# A minibinder on the helical face of a methyltransferase

The surface this binder covers is a mostly helical face of a class I SAM-dependent methyltransferase from Bacillota, where exposed aromatic and aliphatic side chains lie among polar and charged ones. The 70-residue binder meets it with a long first helix, supported by a loop and a second helix. All structures and binding effects here are computed rather than measured, so they may be mistaken.

Target sequence: MNNSWEMKYRELKNIWGLEAEHILVQYQTMVKPGKVLDLGIGEGRNSLMFALKGHKIEGVDISETALQRCKELFTDIGCEYSLVHKELSEYEIQEQNCSLIISTWSLNFLKKTEAIQIIKEAQRGLVSGGLLYIGVFSKDDPQYQEYKAKYQEVETDSYYIPERNIIKTYFEKNELLRTIESDCEIICIKEDISLDIGHGEEHYHGALELVIRKI

Starting binder: SLEGLSPEEQELVLEGRRDTLKLAFVFQTNQVREERPAAGEPPDPEIDRALDEENEQAVRDAIEFAASIQ

The two are predicted to dock like this:
Amino acid sequence: MNNSWEMKYRELKNIWGLEAEHILVQYQTMVKPGKVLDLGIGEGRNSLMFALKGHKIEGVDISETALQRCKELFTDIGCEYSLVHKELSEYEIQEQNCSLIISTWSLNFLKKTEAIQIIKEAQRGLVSGGLLYIGVFSKDDPQYQEYKAKYQEVETDSYYIPERNIIKTYFEKNELLRTIESDCEIICIKEDISLDIGHGEEHYHGALELVIRKI
Amino acid sequence: SLEGLSPEEQELVLEGRRDTLKLAFVFQTNQVREERPAAGEPPDPEIDRALDEENEQAVRDAIEFAASIQ
């Protein structure tokens, strides 16, 4: 069980890239039965664990390629899912609808006012006892000072990078805490520097992670 | 692909895939718990008990499935 299972785990991780965020894994048993909404689902790495538990998954992403890979994965395990090709700013979150809402490193590509609005809408989208996970980049991110010095600030802490035609937005801890509505409570807030070994480049990210529960 | 399989055979394939991936998350859950002290997170006996129960169920389901197809 020990060495052969560790080898199998590494093989699945290497082939599929299917490691969920550690805080989602930590709090997985606090998620009530019901629908999971993943805002920026990508290839499905953060939703897969909940799909395997029998949750219905709704995923939103702008990348058709990522959604196609997510569709293949979810079909191959026979889970119930719906995938929506949309910008997050255009997606309507239904009120009191989800047991879990996830947004992992996706709101950073929106202007700050749009990101904050989605955080508030996501809180309203939770059923009673539902959880919201938010992962965003903090101002401790090494790229923050570079972008602040180099690029046009289109909103507070939102920078336009013309070479890629994208926006990068950074957050402070207290700013994120102020988005929490009166009918929600904090389960966890974590601020950290983490290594991101993403497609093609190694980068350290200053990260803020927040878990909220609707009362 | 599941083409050419009966609905019963298709469900066996899907169940096997789900069980394999559930076991991968058992290993990740254990990795996350081992890393908490270095991350400065306090232990939480209620969370740890629930994670143990979830892991034990995933292992039991996989063993029962393997026995059912012998």

Each candidate adds substitutions to the template, meaning the best design so far, and is compared with it. Substitutions always belong to the binder.

## Around target L52 and K53

The first candidate carries R18M and E54W, and its predicted binding is greatly weakened relative to the template. In the starting design, binder R18 lies against target L52 and I77 and hydrogen bonds to the I77 backbone, while binder E54, on the second helix, forms a salt bridge with target K53. Methionine cannot donate that hydrogen bond, and tryptophan has no charge. The candidate cannot be placed reliably on the target, so its new contacts are unknown.

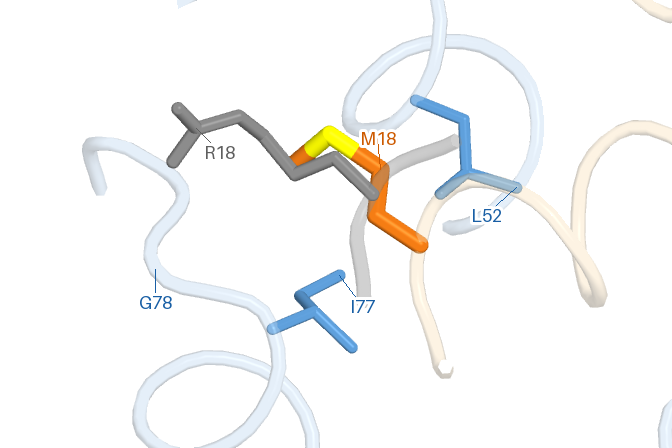
R18M near target L52, I77 and G78, with the old side chain in gray, the new one in orange and target residues in blue. The close-ups each come from a single predicted structure, whose polar contacts are dashed; some don't hold up in repeat predictions, and the text doesn't count them.

The expected effect of R18Q, F25Y and E54Y on affinity is strongly detrimental. Binder Q18 keeps the backbone hydrogen bond but no longer packs against target I77. Binder Y54 touches target K53 without a salt bridge, and the bridge from binder E41 to target K190 also disappears. Binder Y25 retains the phenylalanine's contacts with target L48, M49 and L52 and adds a hydrogen bond to the target L18 backbone, so the other two substitutions are likelier causes.

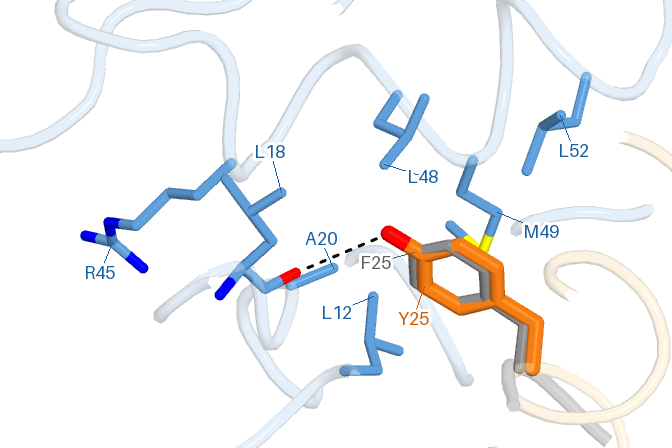
F25Y among target L18, L48, M49 and L52.

## Target Y9, L12 and the rim

Where L14R, T20I and A24F are made, predicted affinity climbs. Binder A24, midway along the first helix, only grazes target Y9 and L12, whereas F24 settles among target Y9, L12, K13, L18 and E19. Binder I20 remains a light contact, and position 14 shifts from target I77 and G78 to D76 and I77, bringing a positive charge toward an acidic residue. Filling the space beside the alanine is a plausible source of the gain, though no substitution is isolated. This candidate becomes the template.

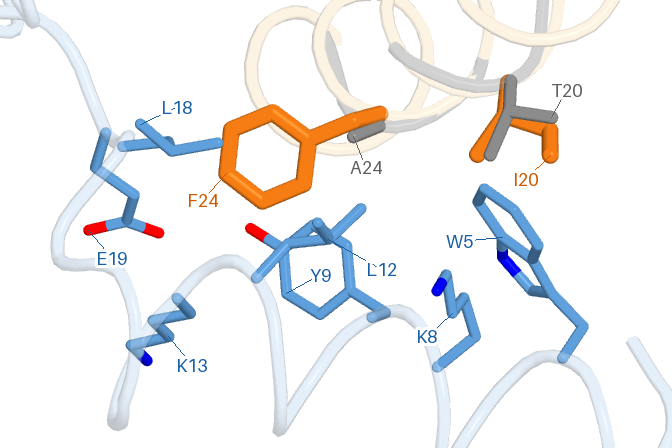
A24F and T20I beside target W5, Y9, L12, K13, L18 and E19.

With K22W, F27L and R36Y, binding is predicted to be much weaker than the template's. Binder K22 and R36 rest against target L52 and Q26 respectively, but their aromatic replacements make only glancing contact. Binder L27 stays on target Y9, trading M1 for W5. The whole binder shifts, losing the hydrogen bond from its Q31 to target Y9 and the salt bridge to target K190. Bulky rings may fit this rim less well than flexible chains, and the template stands.

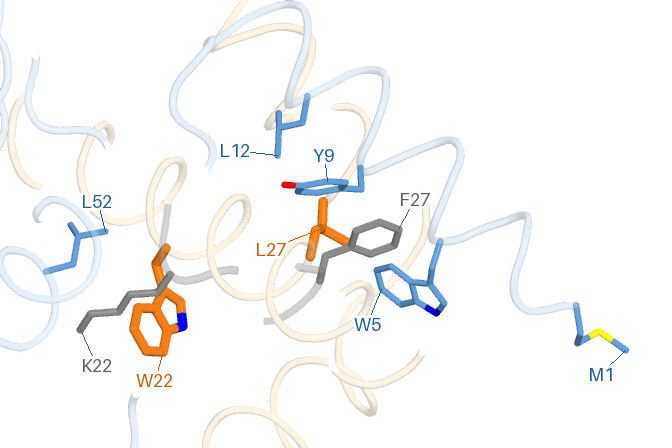
F27L and K22W with target M1, W5, Y9, L12 and L52.

For E15R and P42E, the modelled effect on affinity is beneficial. Neither position 15 in the first helix nor position 42 in the loop contacts the target consistently, before or after, and binder R36 loses its packing against target Q26. The contacts do not explain the gain. Both substitutions join the template.

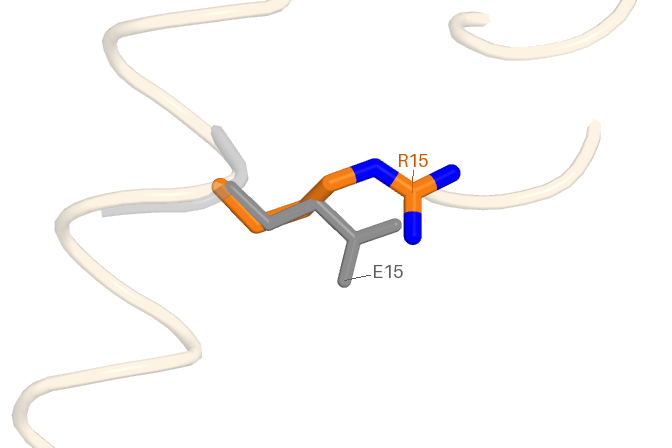
E15R, with no target residue close enough to be drawn.

Where R14L, F24A and E42P restore three starting residues, expected affinity slips. Binder L14 keeps target I77 and regains G78, and position 42 still has no lasting contact. The conspicuous change is at position 24, where alanine gives up the ring's broad contact and merely brushes target Y9. Neighboring binder L21 and L23 also lose target L12 and W5, respectively. This supports a role for F24 without proving it, and the template is kept.

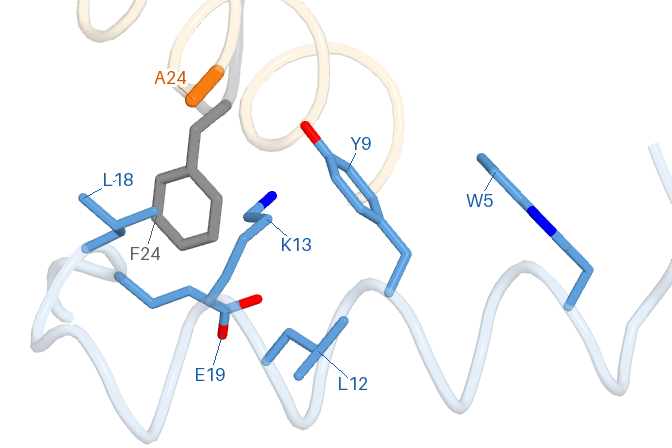
F24A beside target Y9, L12, K13, L18 and E19.

## The polar edge near target Q26

Q31E and L51Q leave predicted binding essentially unchanged relative to the template. Binder E31 keeps the glutamine's hydrogen bond to target Y9, packs against that ring and gains a salt bridge with target K13, but sits near the like charge of target E19. Binder Q51 retains the leucine's contacts with target Q28 and T29 and adds a hydrogen bond to the former. Repulsion and the cost of shedding water may offset the new bonds. The pair is not adopted here.

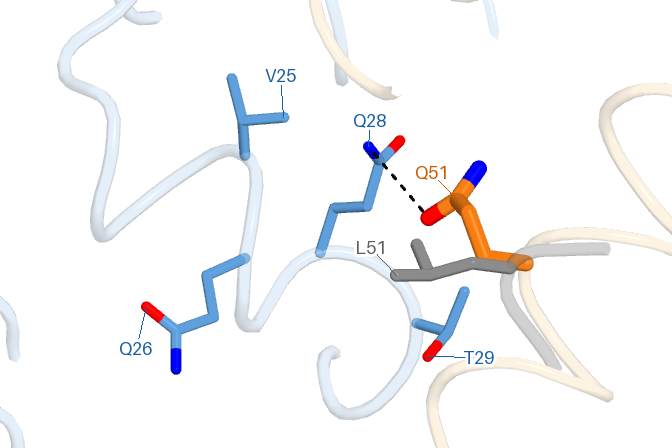
L51Q beside target V25, Q26, Q28 and T29.

From K22R, L23K and E41M, no appreciable effect on affinity is expected. Binder R22 still lies against target L52, and K23 still touches target W5, presumably through its hydrocarbon stem. In the loop, M41 exchanges the salt bridge to target K190 for packing against target Q26, to which binder R36 now hydrogen bonds. That bridge appears replaceable, and the template stays.

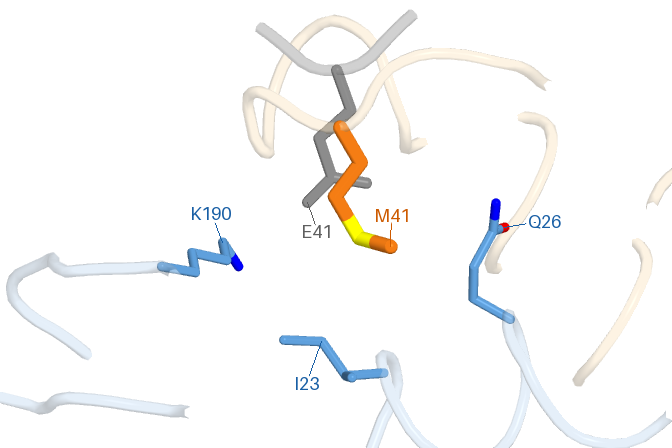
E41M near target I23, Q26 and K190.

## The hydrophobic stretch from target W5 to I77

Where F25M, F27N and R36K are made, modelled affinity falls. Binder F25 spans target L48, M49 and L52, but methionine reaches only M49. Binder F27 contacts target M1 and Y9, while the small, polar asparagine holds neither. Binder K36 meets target Q26 more firmly than the arginine does, yet contacts with target W5 and Y9 are lost elsewhere. Reduced hydrophobic coverage is the likely cost, and the template is retained.

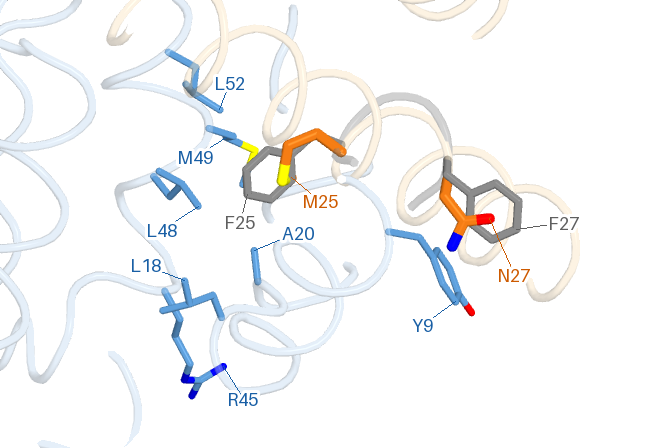
F25M and F27N with target Y9, L48, M49 and L52.

With R14L, L23F and L51I, predicted binding is weakened relative to the template. Binder positions 14 and 23 keep their partners, target I77 and W5, although leucine removes the positive charge near target D76. Binder L51 packs against target Q28 and T29, whereas isoleucine only skims Q26 and T29. Either the lost charge or the poorer fit of a beta-branched side chain could matter. None is carried forward.

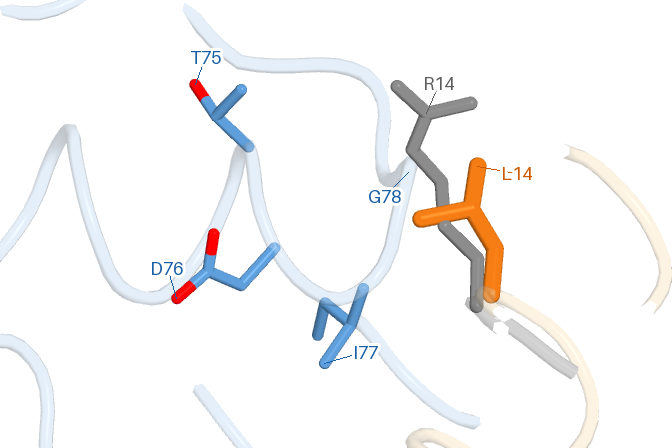
R14L beside target T75, D76, I77 and G78.

The computed effect of R14W, L23M and R36H on affinity is severely detrimental. Binder W14 leaves target I77 and just brushes D76, and M23 loses hold of target W5. Binder H36 gains packing against target Q26, but contacts with target Y9, L12 and V25 disappear elsewhere. The binder seems to sit less snugly along much of its first helix, so the template is unchanged.

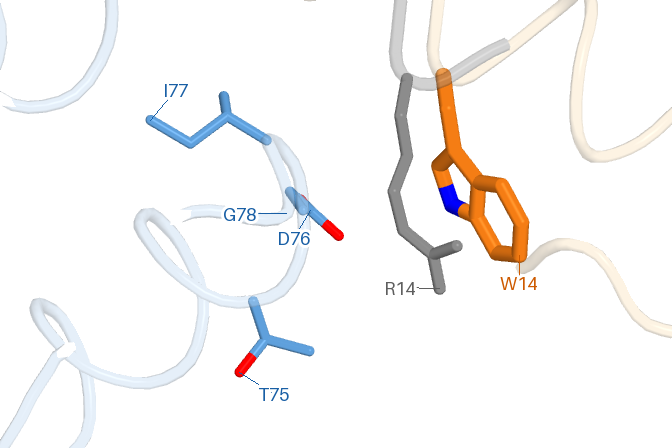
R14W beside target T75, D76, I77 and G78.

## The helix junction and target Q26

Where Q31E, P37A and L51Q are combined, predicted affinity rises. Binder E31 again adds packing against target Y9 and a salt bridge to K13, still close to E19. Binder Q51 now gives up the leucine's packing and hydrogen bonds to the target Q26 backbone, while binder R36 packs against that same residue. Only P37A distinguishes this candidate from the earlier neutral pair, yet position 37 makes no stable target contact with either side chain. Removing proline may let the end of the first helix settle differently. All three enter the template.

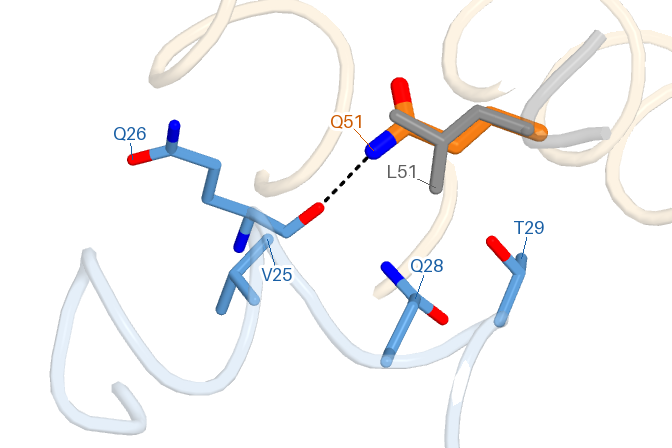
L51Q in this candidate, beside target V25, Q26, Q28 and T29.

## The middle of the first helix

I20V, L21Y and Q28T are predicted to weaken binding relative to the template. Binder V20 loses the isoleucine's contact with target W5. Binder Y21 keeps target L48 and L52 and trades L12 for W16, L18, L73 and I77. Binder Q28 hydrogen bonds to target E19 and the A20 backbone, but the shorter threonine loses both bonds and turns to target Y9. The tyrosine's wider reach apparently cannot make up for these losses, or is itself a poor fit, and the template remains.

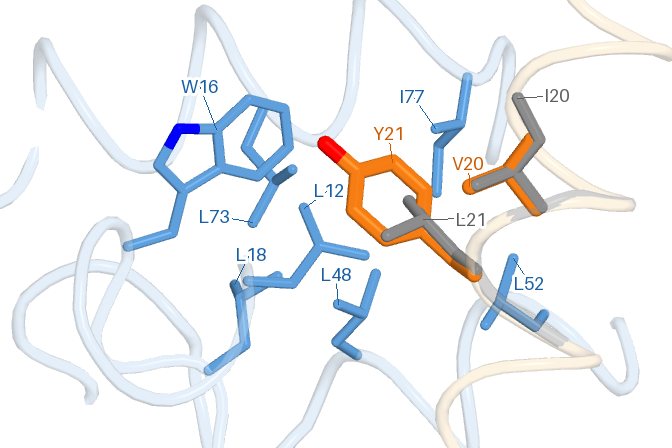
L21Y and I20V with target L12, W16, L18, L48, L52, L73 and I77.

For G16S, F27L and A58I, the expected effect on affinity is negligible. Binder positions 16 and 58 have no persistent target contact before or after. Binder L27 keeps target Y9 and exchanges W5 for M1. Leucine therefore seems adequate here, which points to K22W or R36Y in the earlier large loss involving F27L. The template is kept.

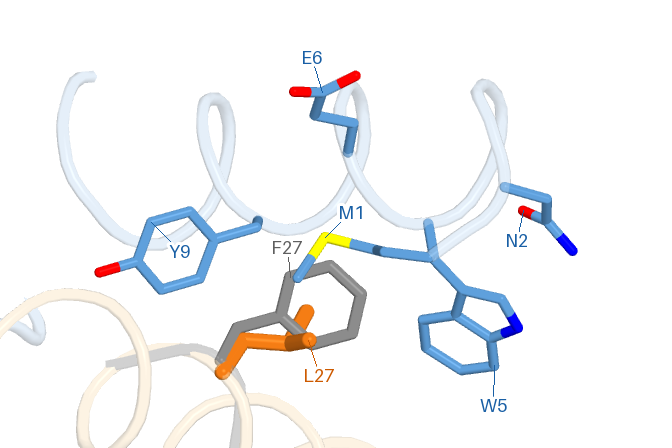
F27L near target M1, W5 and Y9.

Where F25Y and F27Y are made, modelled affinity is about preserved. Binder Y25 keeps target L48, M49 and L52 and adds a hydrogen bond to the target L18 backbone, while Y27 keeps target W5 and Y9. The rings seem to do the work, with no net benefit from the hydroxyls. This also strengthens the case against R18Q or E54Y in the second candidate. Neither tyrosine is adopted.

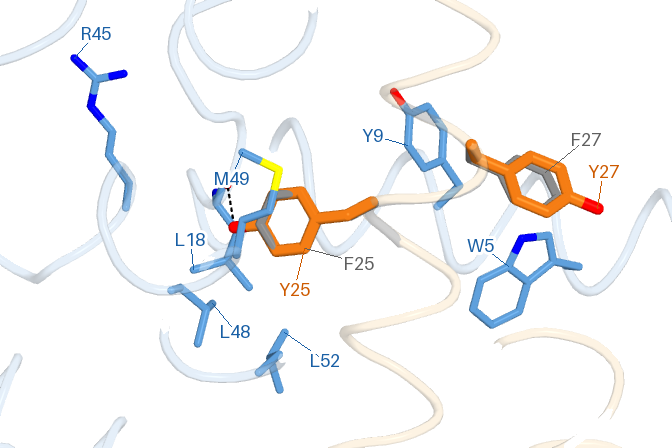
F25Y and F27Y with target W5, Y9, L18, L48, M49 and L52.

## What this surface asks of a binder

The best design overall carries L14R, E15R, T20I, A24F, Q31E, P37A, P42E and L51Q. It has a confidently modelled interface and is predicted to bind far better than the starting design.

Final binder: SLEGLSPEEQELVRRGRRDILKLFFVFQTNEVREERAAAGEEPDPEIDRAQDEENEQAVRDAIEFAASIQ

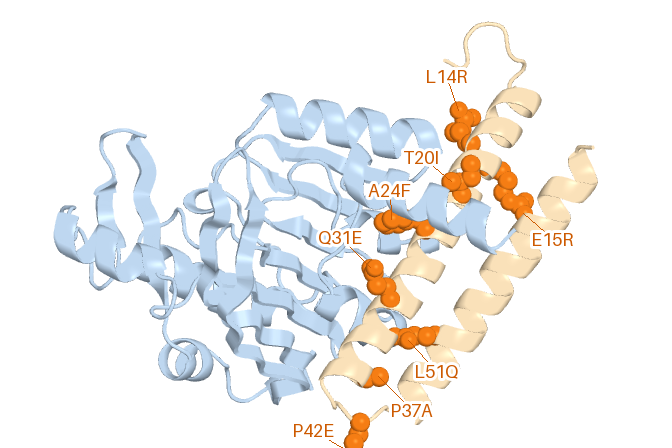
The whole final complex, with the target in pale blue, the binder in pale orange and side chains that differ from the start as orange spheres.

The predictions favor a hydrophobic center on the binder's first helix: phenylalanine at 24 against target Y9, L12 and L18, leucine at 21, phenylalanine or tyrosine at 25 over target L48, M49 and L52, and an aromatic residue or leucine at 27 beside target Y9. Around it, they favor arginine at binder positions 14 and 18 near target D76 and I77, glutamine at 28 reaching target E19 and A20, and glutamate at 54 opposite target K53. Binder E31 and Q51 are favored when accompanied by A37.

The predictions discourage shrinking binder positions 24, 27 or 28 to alanine, asparagine or threonine, respectively, replacing R18 and E54 with uncharged residues, and putting large rings at 14, 22 or 36. Because these substitutions come in groups, each preference is an inference, and added contacts alone do not guarantee stronger predicted binding.